User: The target is a DUF3006 domain-containing protein from Halobacteriales.
Target sequence: MTADGSNVADGRYTAVLDRFETTDGGEELAVLLLESGDEVVAERAIPTWRLPENARRQDAVLELALRNGYVVSMTYDPETTERRTEEAQSRFDRLAERPGEESGDGNGKS
Starting antibody Fv, each chain numbered sequentially: VH: QVQLVESGGGVAQPGRSLRLSCAASGFTFRRPGMHWVRQAPGKGLEWVAGISYFGLFKYYTDSVKGRFTISRDNSRSTLYLDINSLRAEDTAVYYCARLVRFGRFGFFELWGLGTLVTVSS VL: DIQVTQSPSSLSAFVGDRVTITCRASQGKSNNFNWYQQKPGRAPKLLISSAYYLRRGVPSRFTASGSGTHFTLTISSLQPEDFATYYCQQLDNDLRPAFGGGTKVDIK

Computed backbone of the complex, before any changes:
Amino acid sequence: MTADGSNVADGRYTAVLDRFETTDGGEELAVLLLESGDEVVAERAIPTWRLPENARRQDAVLELALRNGYVVSMTYDPETTERRTEEAQSRFDRLAERPGEESGDGNGKS
Amino acid sequence: QVQLVESGGGVAQPGRSLRLSCAASGFTFRRPGMHWVRQAPGKGLEWVAGISYFGLFKYYTDSVKGRFTISRDNSRSTLYLDINSLRAEDTAVYYCARLVRFGRFGFFELWGLGTLVTVSS
Amino acid sequence: DIQVTQSPSSLSAFVGDRVTITCRASQGKSNNFNWYQQKPGRAPKLLISSAYYLRRGVPSRFTASGSGTHFTLTISSLQPEDFATYYCQQLDNDLRPAFGGGTKVDIK
């Protein structure tokens, strides 16, 4: 894998829909982050209408295939999407408190 | 240690160019979105530019569009800001900042100490 | 560009006072709206993320509320270490952050 993400090998990748962008002409693009193992290795923008309808949301996880550098297939993965959403919420909760959340130091002596 | 260190600031004449650098260490650089935020003396924070993970998208505030270029070199864990056609109003401390996201939650989690750019004739 | 208007631009208060800072964005649909504290000569520090979520380690006297385009930060009982400049910041879904103009909180 290259450090700049522009020369990734053809093959299958897990992809995450990171965000949406709008072109000057008003077309909506979905920005996908391609993963290999634990690393984000590439970034691809595609028109939103090319995505499965049920995957047209931030943090949707897809399996996709590259051929000659182009995205040639995409399949939504709803189970992984749900699991990662819960994990992201859990990581955020470690950095920040919801309103009314107590500290964790209990009633005993420390 | 997780840190961001800016460099390349200094005194310059109007119309000249500068390159600011931001060296990142202690984290995987290519995952976060990276941004430049500036603060003129005695003034508030102004977001200047942002760049996506691999530079596919670059964003600029209107006042610098066409004059500033943001870039990154992920192999060197370095963010750049090329400031061309410097103007007096570009005088500011320039901060490098890391944006983090956890699902829909995003914020500037890590900031450098800043580098001062002074534009004077 | 999204405009964020913050008020007041400055205030003076006694230790123990309740202070409220308000921000309005020209547009926006998300609660991804953050609050930062900045002391002289230092970079900003996150207080509250996503409208309501207090960063761990930040005192509970800091609270925030709001939705859509109108947000507030409240310090329920001002302490000596709270004299600083406060910024709100909107981060919408296209990663184009916008800061408010800041509110300087001075000791009276």

Reply: All structures and binding effects here are model predictions, with no measurement behind them.

User: What happens with heavy Y53E, heavy F105L and light R56N?

Reply: The mutant ranks far lower, and cannot be placed reliably on the target. In the starting design, heavy Tyr53 (CDR-H2) touches target Val40, and heavy Phe105 (CDR-H3) meets helix residues Gln89 and Phe92. Light Arg56 (CDR-L2) hydrogen-bonds to the backbone at that helix's end and pairs with Glu97. Asparagine lacks its reach and charge, but any of the swaps could be responsible.

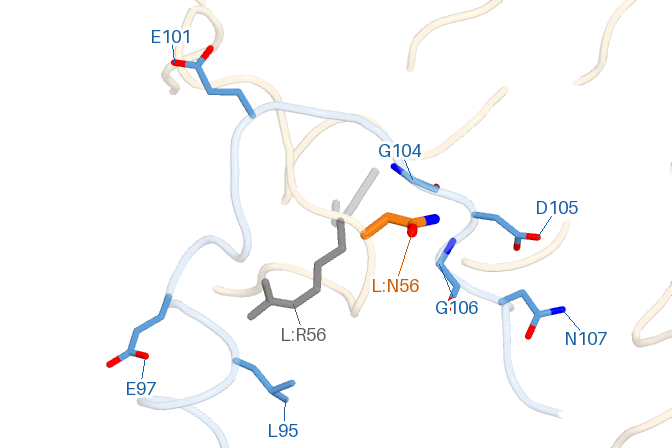
Light R56N with target Leu95, Glu97 and Glu101; close-ups show old side chains in gray, new ones in orange and target residues in blue. Throughout, dashed lines are the polar contacts of just the one model drawn; the text counts only contacts that most of the models share.

User: And heavy F57R with light L54K and R56V?

Reply: Computed binding drops sharply, and the pose is uncertain. Heavy Phe57 normally rests against Glu21, Val31 and Ala45 on the target's strands, a partly greasy patch that may suit arginine poorly. Light Leu54 bonds backbone to backbone with target Glu97. Light Arg56 is replaced again, which makes it a suspect without isolating it.

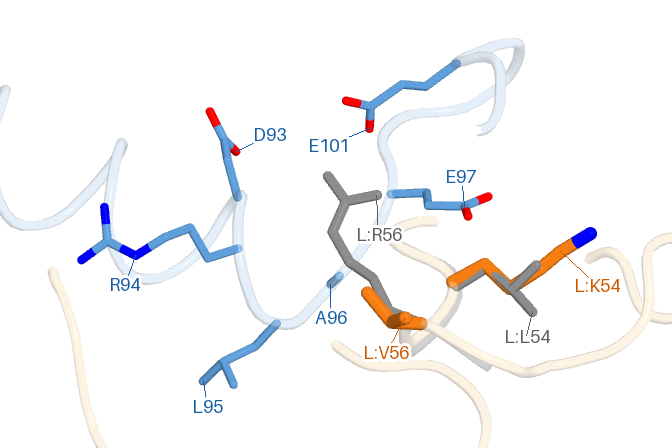
Light R56V and L54K, overlaid on the starting pose, with target Asp93 through Glu97.

User: What about light Y53L alone?

Reply: It is predicted to bind worse. This CDR-L2 tyrosine spans target Phe92 and Arg98, whereas leucine reaches only Phe92. Light Arg56 also loses its hydrogen bonds to the target backbone at Asp93 and Arg94, so the ring may help seat the whole loop.

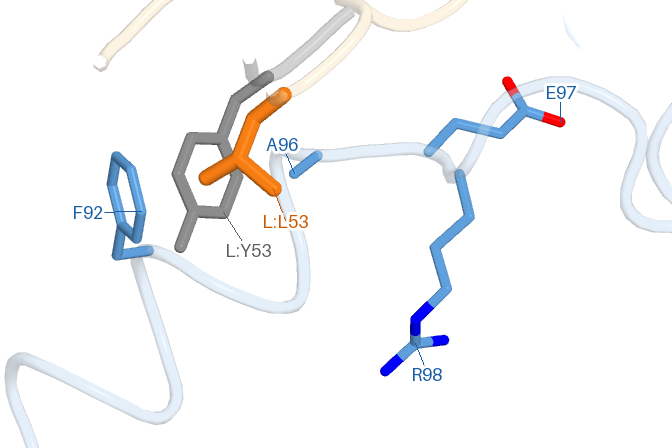
Light Y53L with target Phe92, Ala96, Glu97 and Arg98.

User: How about heavy R30S with light Y53G and R55L?

Reply: The calculation strongly disfavors it and settles on no dependable pose. Heavy Arg30 only grazes target Val40 beforehand, as light Arg55 does Leu95 and Ala96. Glycine removes the ring of light Tyr53 altogether, which seems the likeliest cause given the leucine result.

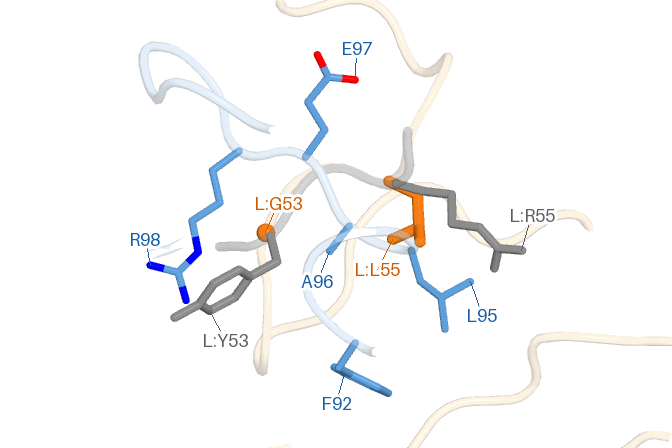
Light Y53G and R55L with target Phe92 and Leu95 through Arg98.

User: What does heavy K58I do?

Reply: It ranks lower, so the starting design is still the current lead. Neither side chain at this CDR-H2 position keeps contact with the target, so any effect is probably indirect. Heavy Phe54 loses its backbone bond to target Glu43, light Arg56 loses its salt bridge to Glu97, and light Asp94 comes close to the like-charged target Asp18.

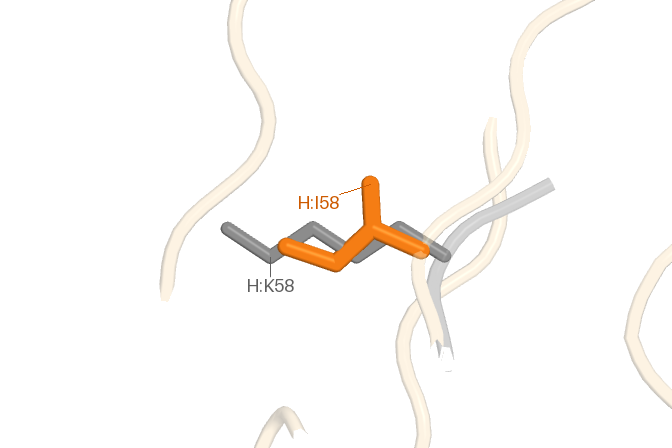
Heavy K58I, with no target residue near enough to draw.

User: Next, heavy R101K with light R55L and D94Y?

Reply: Computed binding goes up, and this mutant becomes the current lead. In CDR-H3, heavy Arg101 only brushes target Gln58, but lysine forms salt bridges with Asp18 and Asp59 and bonds to the Asp18 backbone. In CDR-L3, tyrosine replaces an unengaged aspartate and hydrogen-bonds to target Gln58. Light Leu55 settles against target Ala96. A well-placed positive charge and the loss of a negative one plausibly suit this acidic patch, though the credit cannot be divided.

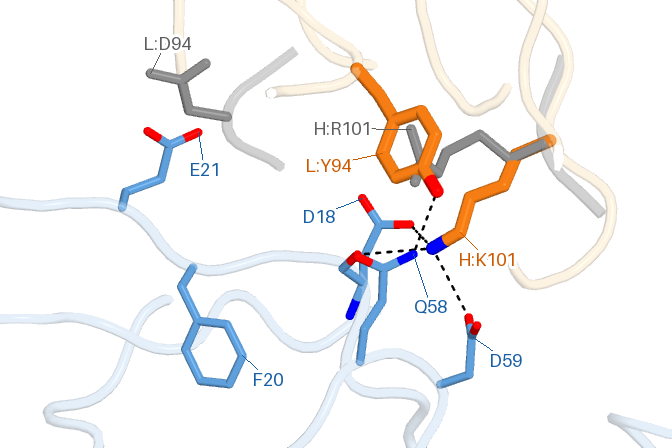
Heavy R101K and light D94Y with target Asp18, Glu21, Gln58 and Asp59.

User: And heavy Y53W, Y59W and F105Y?

Reply: The mutant ranks about level, and the current lead stays. Heavy Trp53 reaches target Asp18 and Leu33, and heavy Tyr105 adds a hydrogen bond to Gln89. However, heavy Trp59 gives up the tyrosine's hydrogen bond to target Glu21. Gains and losses may cancel.

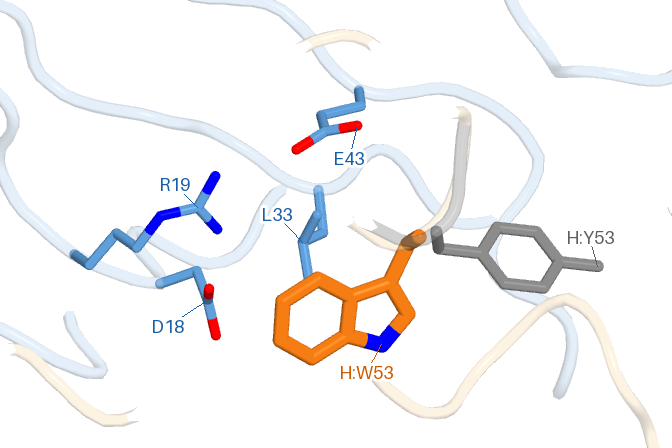
Heavy Y53W with target Asp18, Arg19, Leu33 and Glu43.

User: What about heavy V100Q?

Reply: Predicted binding is essentially unchanged, and the swap is not kept. This CDR-H3 valine has no lasting contact with the target, and glutamine merely skims Arg91.

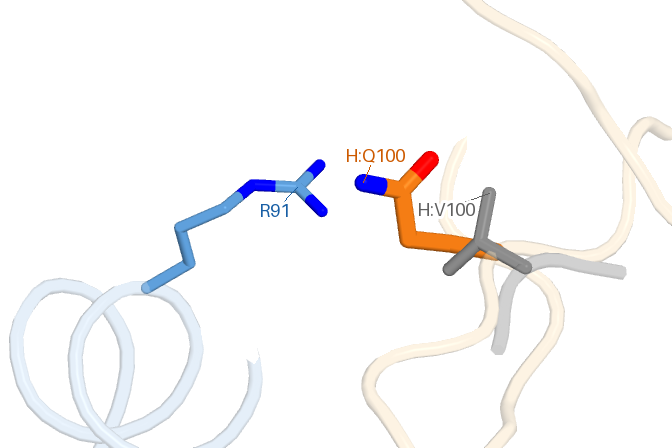
Heavy V100Q with target Arg91.

User: How do heavy P32D and Y53H fare?

Reply: The calculation favors the pair, and both join the current lead. Heavy His53 lies against target Leu33, where tyrosine just brushed Glu43. Position 32 in CDR-H1 stays clear of the target, but heavy Arg30 and Arg31 gain hydrogen bonds to the backbone of target Val40 and Asp38. Replacing proline may let the loop adjust, although neither swap is tested alone.

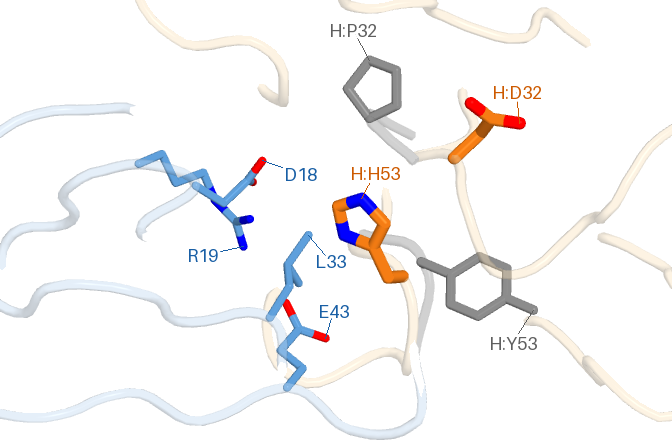
Heavy Y53H and P32D with target Asp18, Arg19, Leu33 and Glu43.

User: And heavy F54M with light Y53E?

Reply: This one is predicted to bind far worse. In CDR-H2, heavy Met54 still covers target Val40 through Glu43 but misses Gly5 and Ser6. Light Glu53 abandons target Phe92, Arg98 and Pro99, and light Arg56 loses hydrogen bonds to the target backbone. That echoes the earlier replacements of light Tyr53, though methionine may contribute.

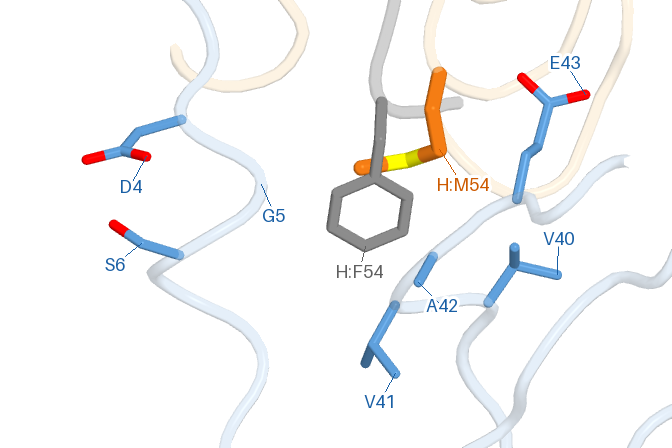
Heavy F54M with target Gly5, Ser6 and Val40 through Glu43.

User: What about heavy F54V by itself?

Reply: Computed binding goes down. Valine keeps the backbone bond to target Glu43 but loses Gly5, Ser6 and Val41, and heavy Phe57 slips off target Ala45. The smaller side chain appears to cover this stretch less fully.

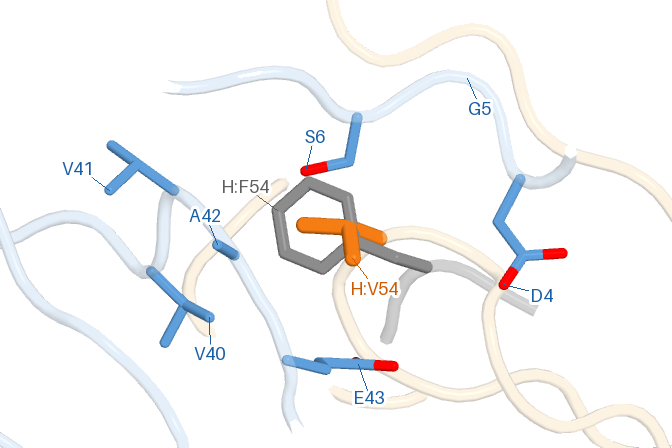
Heavy F54V with target Gly5, Ser6 and Val40 through Glu43.

User: Then heavy L56I and F102E?

Reply: The pair is disfavored. In CDR-H2, heavy Ile56 retains target Glu43 but loses Arg44 and Ala45. In CDR-H3, heavy Glu102 gains a salt bridge to target Arg91 but gives up the ring's contacts with Phe92 and Leu95. The charge pair apparently cannot offset the lost packing at the two sites.

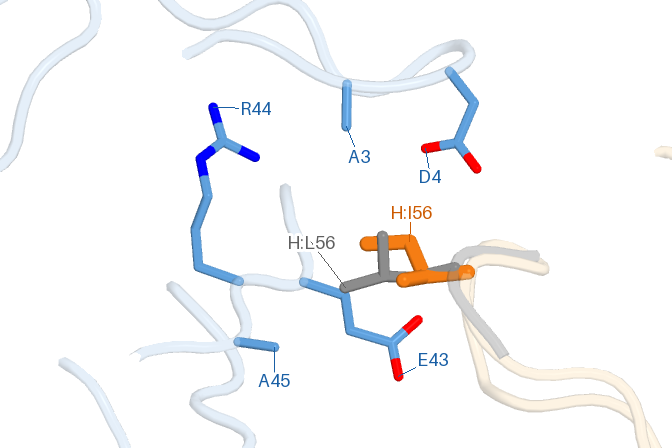
Heavy L56I with target Glu43, Arg44 and Ala45.

User: How about heavy Y59N and light L54W?

Reply: The mutant ranks much lower, and the antibody shifts on the target. Heavy Asn59 no longer reaches target Glu21. Light Trp54 leans on target Arg98 but loses the backbone bond to Glu97, while light Tyr52 and Tyr53 leave Pro99. The bulky ring may displace CDR-L2, though the lost Glu21 bond could matter too.

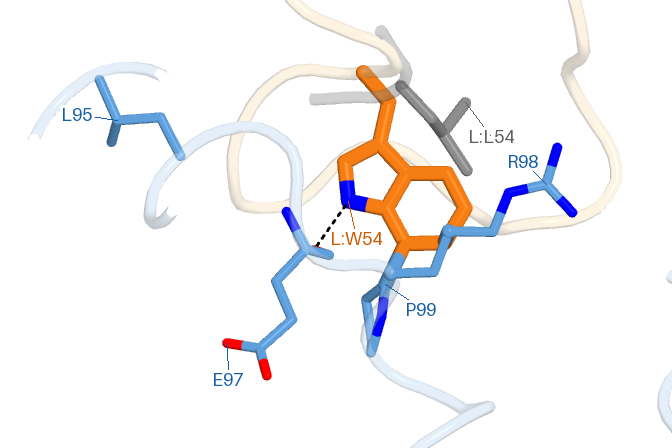
Light L54W with target Leu95, Glu97, Arg98 and Pro99.

User: What does heavy R30S do alone?

Reply: It is predicted to bind better and becomes the current lead. Serine forfeits a salt bridge to target Glu39, but still bonds to the Val40 backbone and now nestles against that residue. Heavy Thr28 takes up contact with Glu39, and heavy Arg31 pairs with target Glu35. A small side chain may let CDR-H1 sit closer. With this swap and light R55L both now in the current lead, light Y53G looks more clearly to blame for their earlier poor showing.

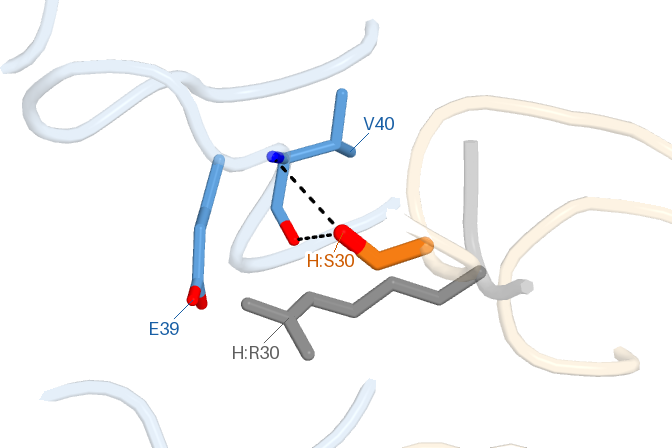
Heavy R30S with target Glu39 and Val40.

User: And heavy F54V with light Y52L?

Reply: It ranks about the same, so neither swap is kept. Light Leu52 largely loses the tyrosine's hold on target Pro99 and Gly106. Heavy Val54 misses target Ser6 but this time keeps Val41, while heavy Gly55 and Leu56 gain backbone bonds to Glu43. These may compensate, so valine's cost seems to depend on its surroundings.

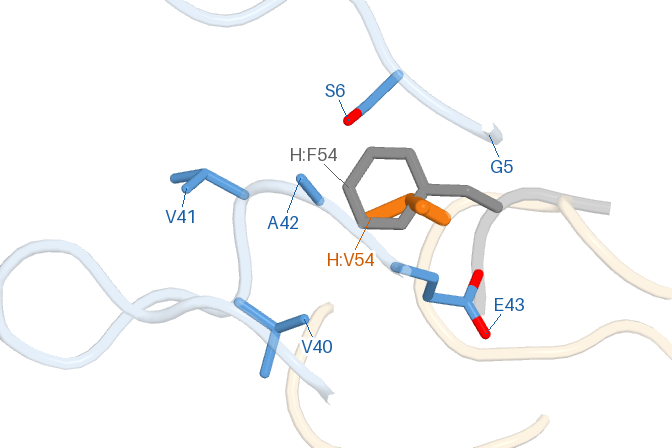
Heavy F54V with target Ser6 and Val40 through Glu43.

User: Which design is best overall, and what does this target want?

Reply: The best carries heavy R30S, P32D, Y53H and R101K with light R55L and D94Y. It ranks far above the start, and its interface is predicted with confidence.
Final sequence: VH: QVQLVESGGGVAQPGRSLRLSCAASGFTFSRDGMHWVRQAPGKGLEWVAGISHFGLFKYYTDSVKGRFTISRDNSRSTLYLDINSLRAEDTAVYYCARLVKFGRFGFFELWGLGTLVTVSS VL: DIQVTQSPSSLSAFVGDRVTITCRASQGKSNNFNWYQQKPGRAPKLLISSAYYLLRGVPSRFTASGSGTHFTLTISSLQPEDFATYYCQQLDNYLRPAFGGGTKVDIK

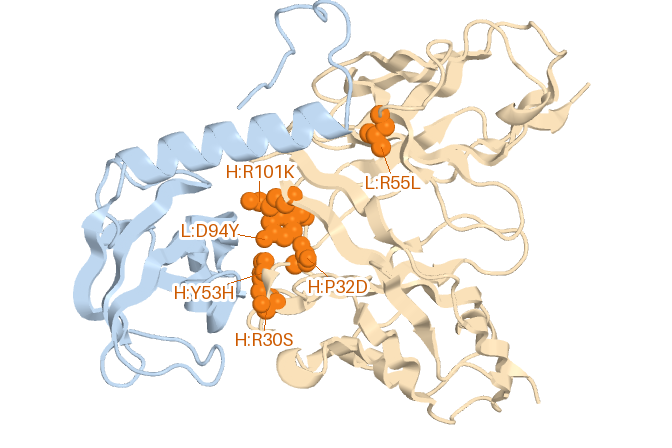
The final complex, with the target in pale blue, the antibody in pale orange and side chains that differ from the start as orange spheres.

Around target Phe92, the predictions favor aromatic rings at heavy 102, 105 and 107 and light 53. In the loop that follows, they favor light Arg56 bonding to the target backbone and light Leu54 pairing with the backbone of Glu97.

Along the target's strands, they favor hydrophobic heavy Phe54, Leu56 and Phe57, with heavy Ser52 and Tyr59 hydrogen-bonding to Glu43 and Glu21. Heavy 30 does better as a small serine, and heavy His53, introduced with Asp32, rests on target Leu33. The acidic patch at target Asp18 and Asp59 is well matched by heavy Lys101, with tyrosine rather than aspartate at light 94.

The predictions argue most clearly against removing the ring at light 53. With less certainty, since those swaps come in groups, they also argue against replacing light Arg56, adding bulk at light 54, shortening heavy Tyr59, or putting charges in place of heavy Phe57 and Phe102. Even heavy Lys58, which makes no lasting contact, is better kept than changed to isoleucine.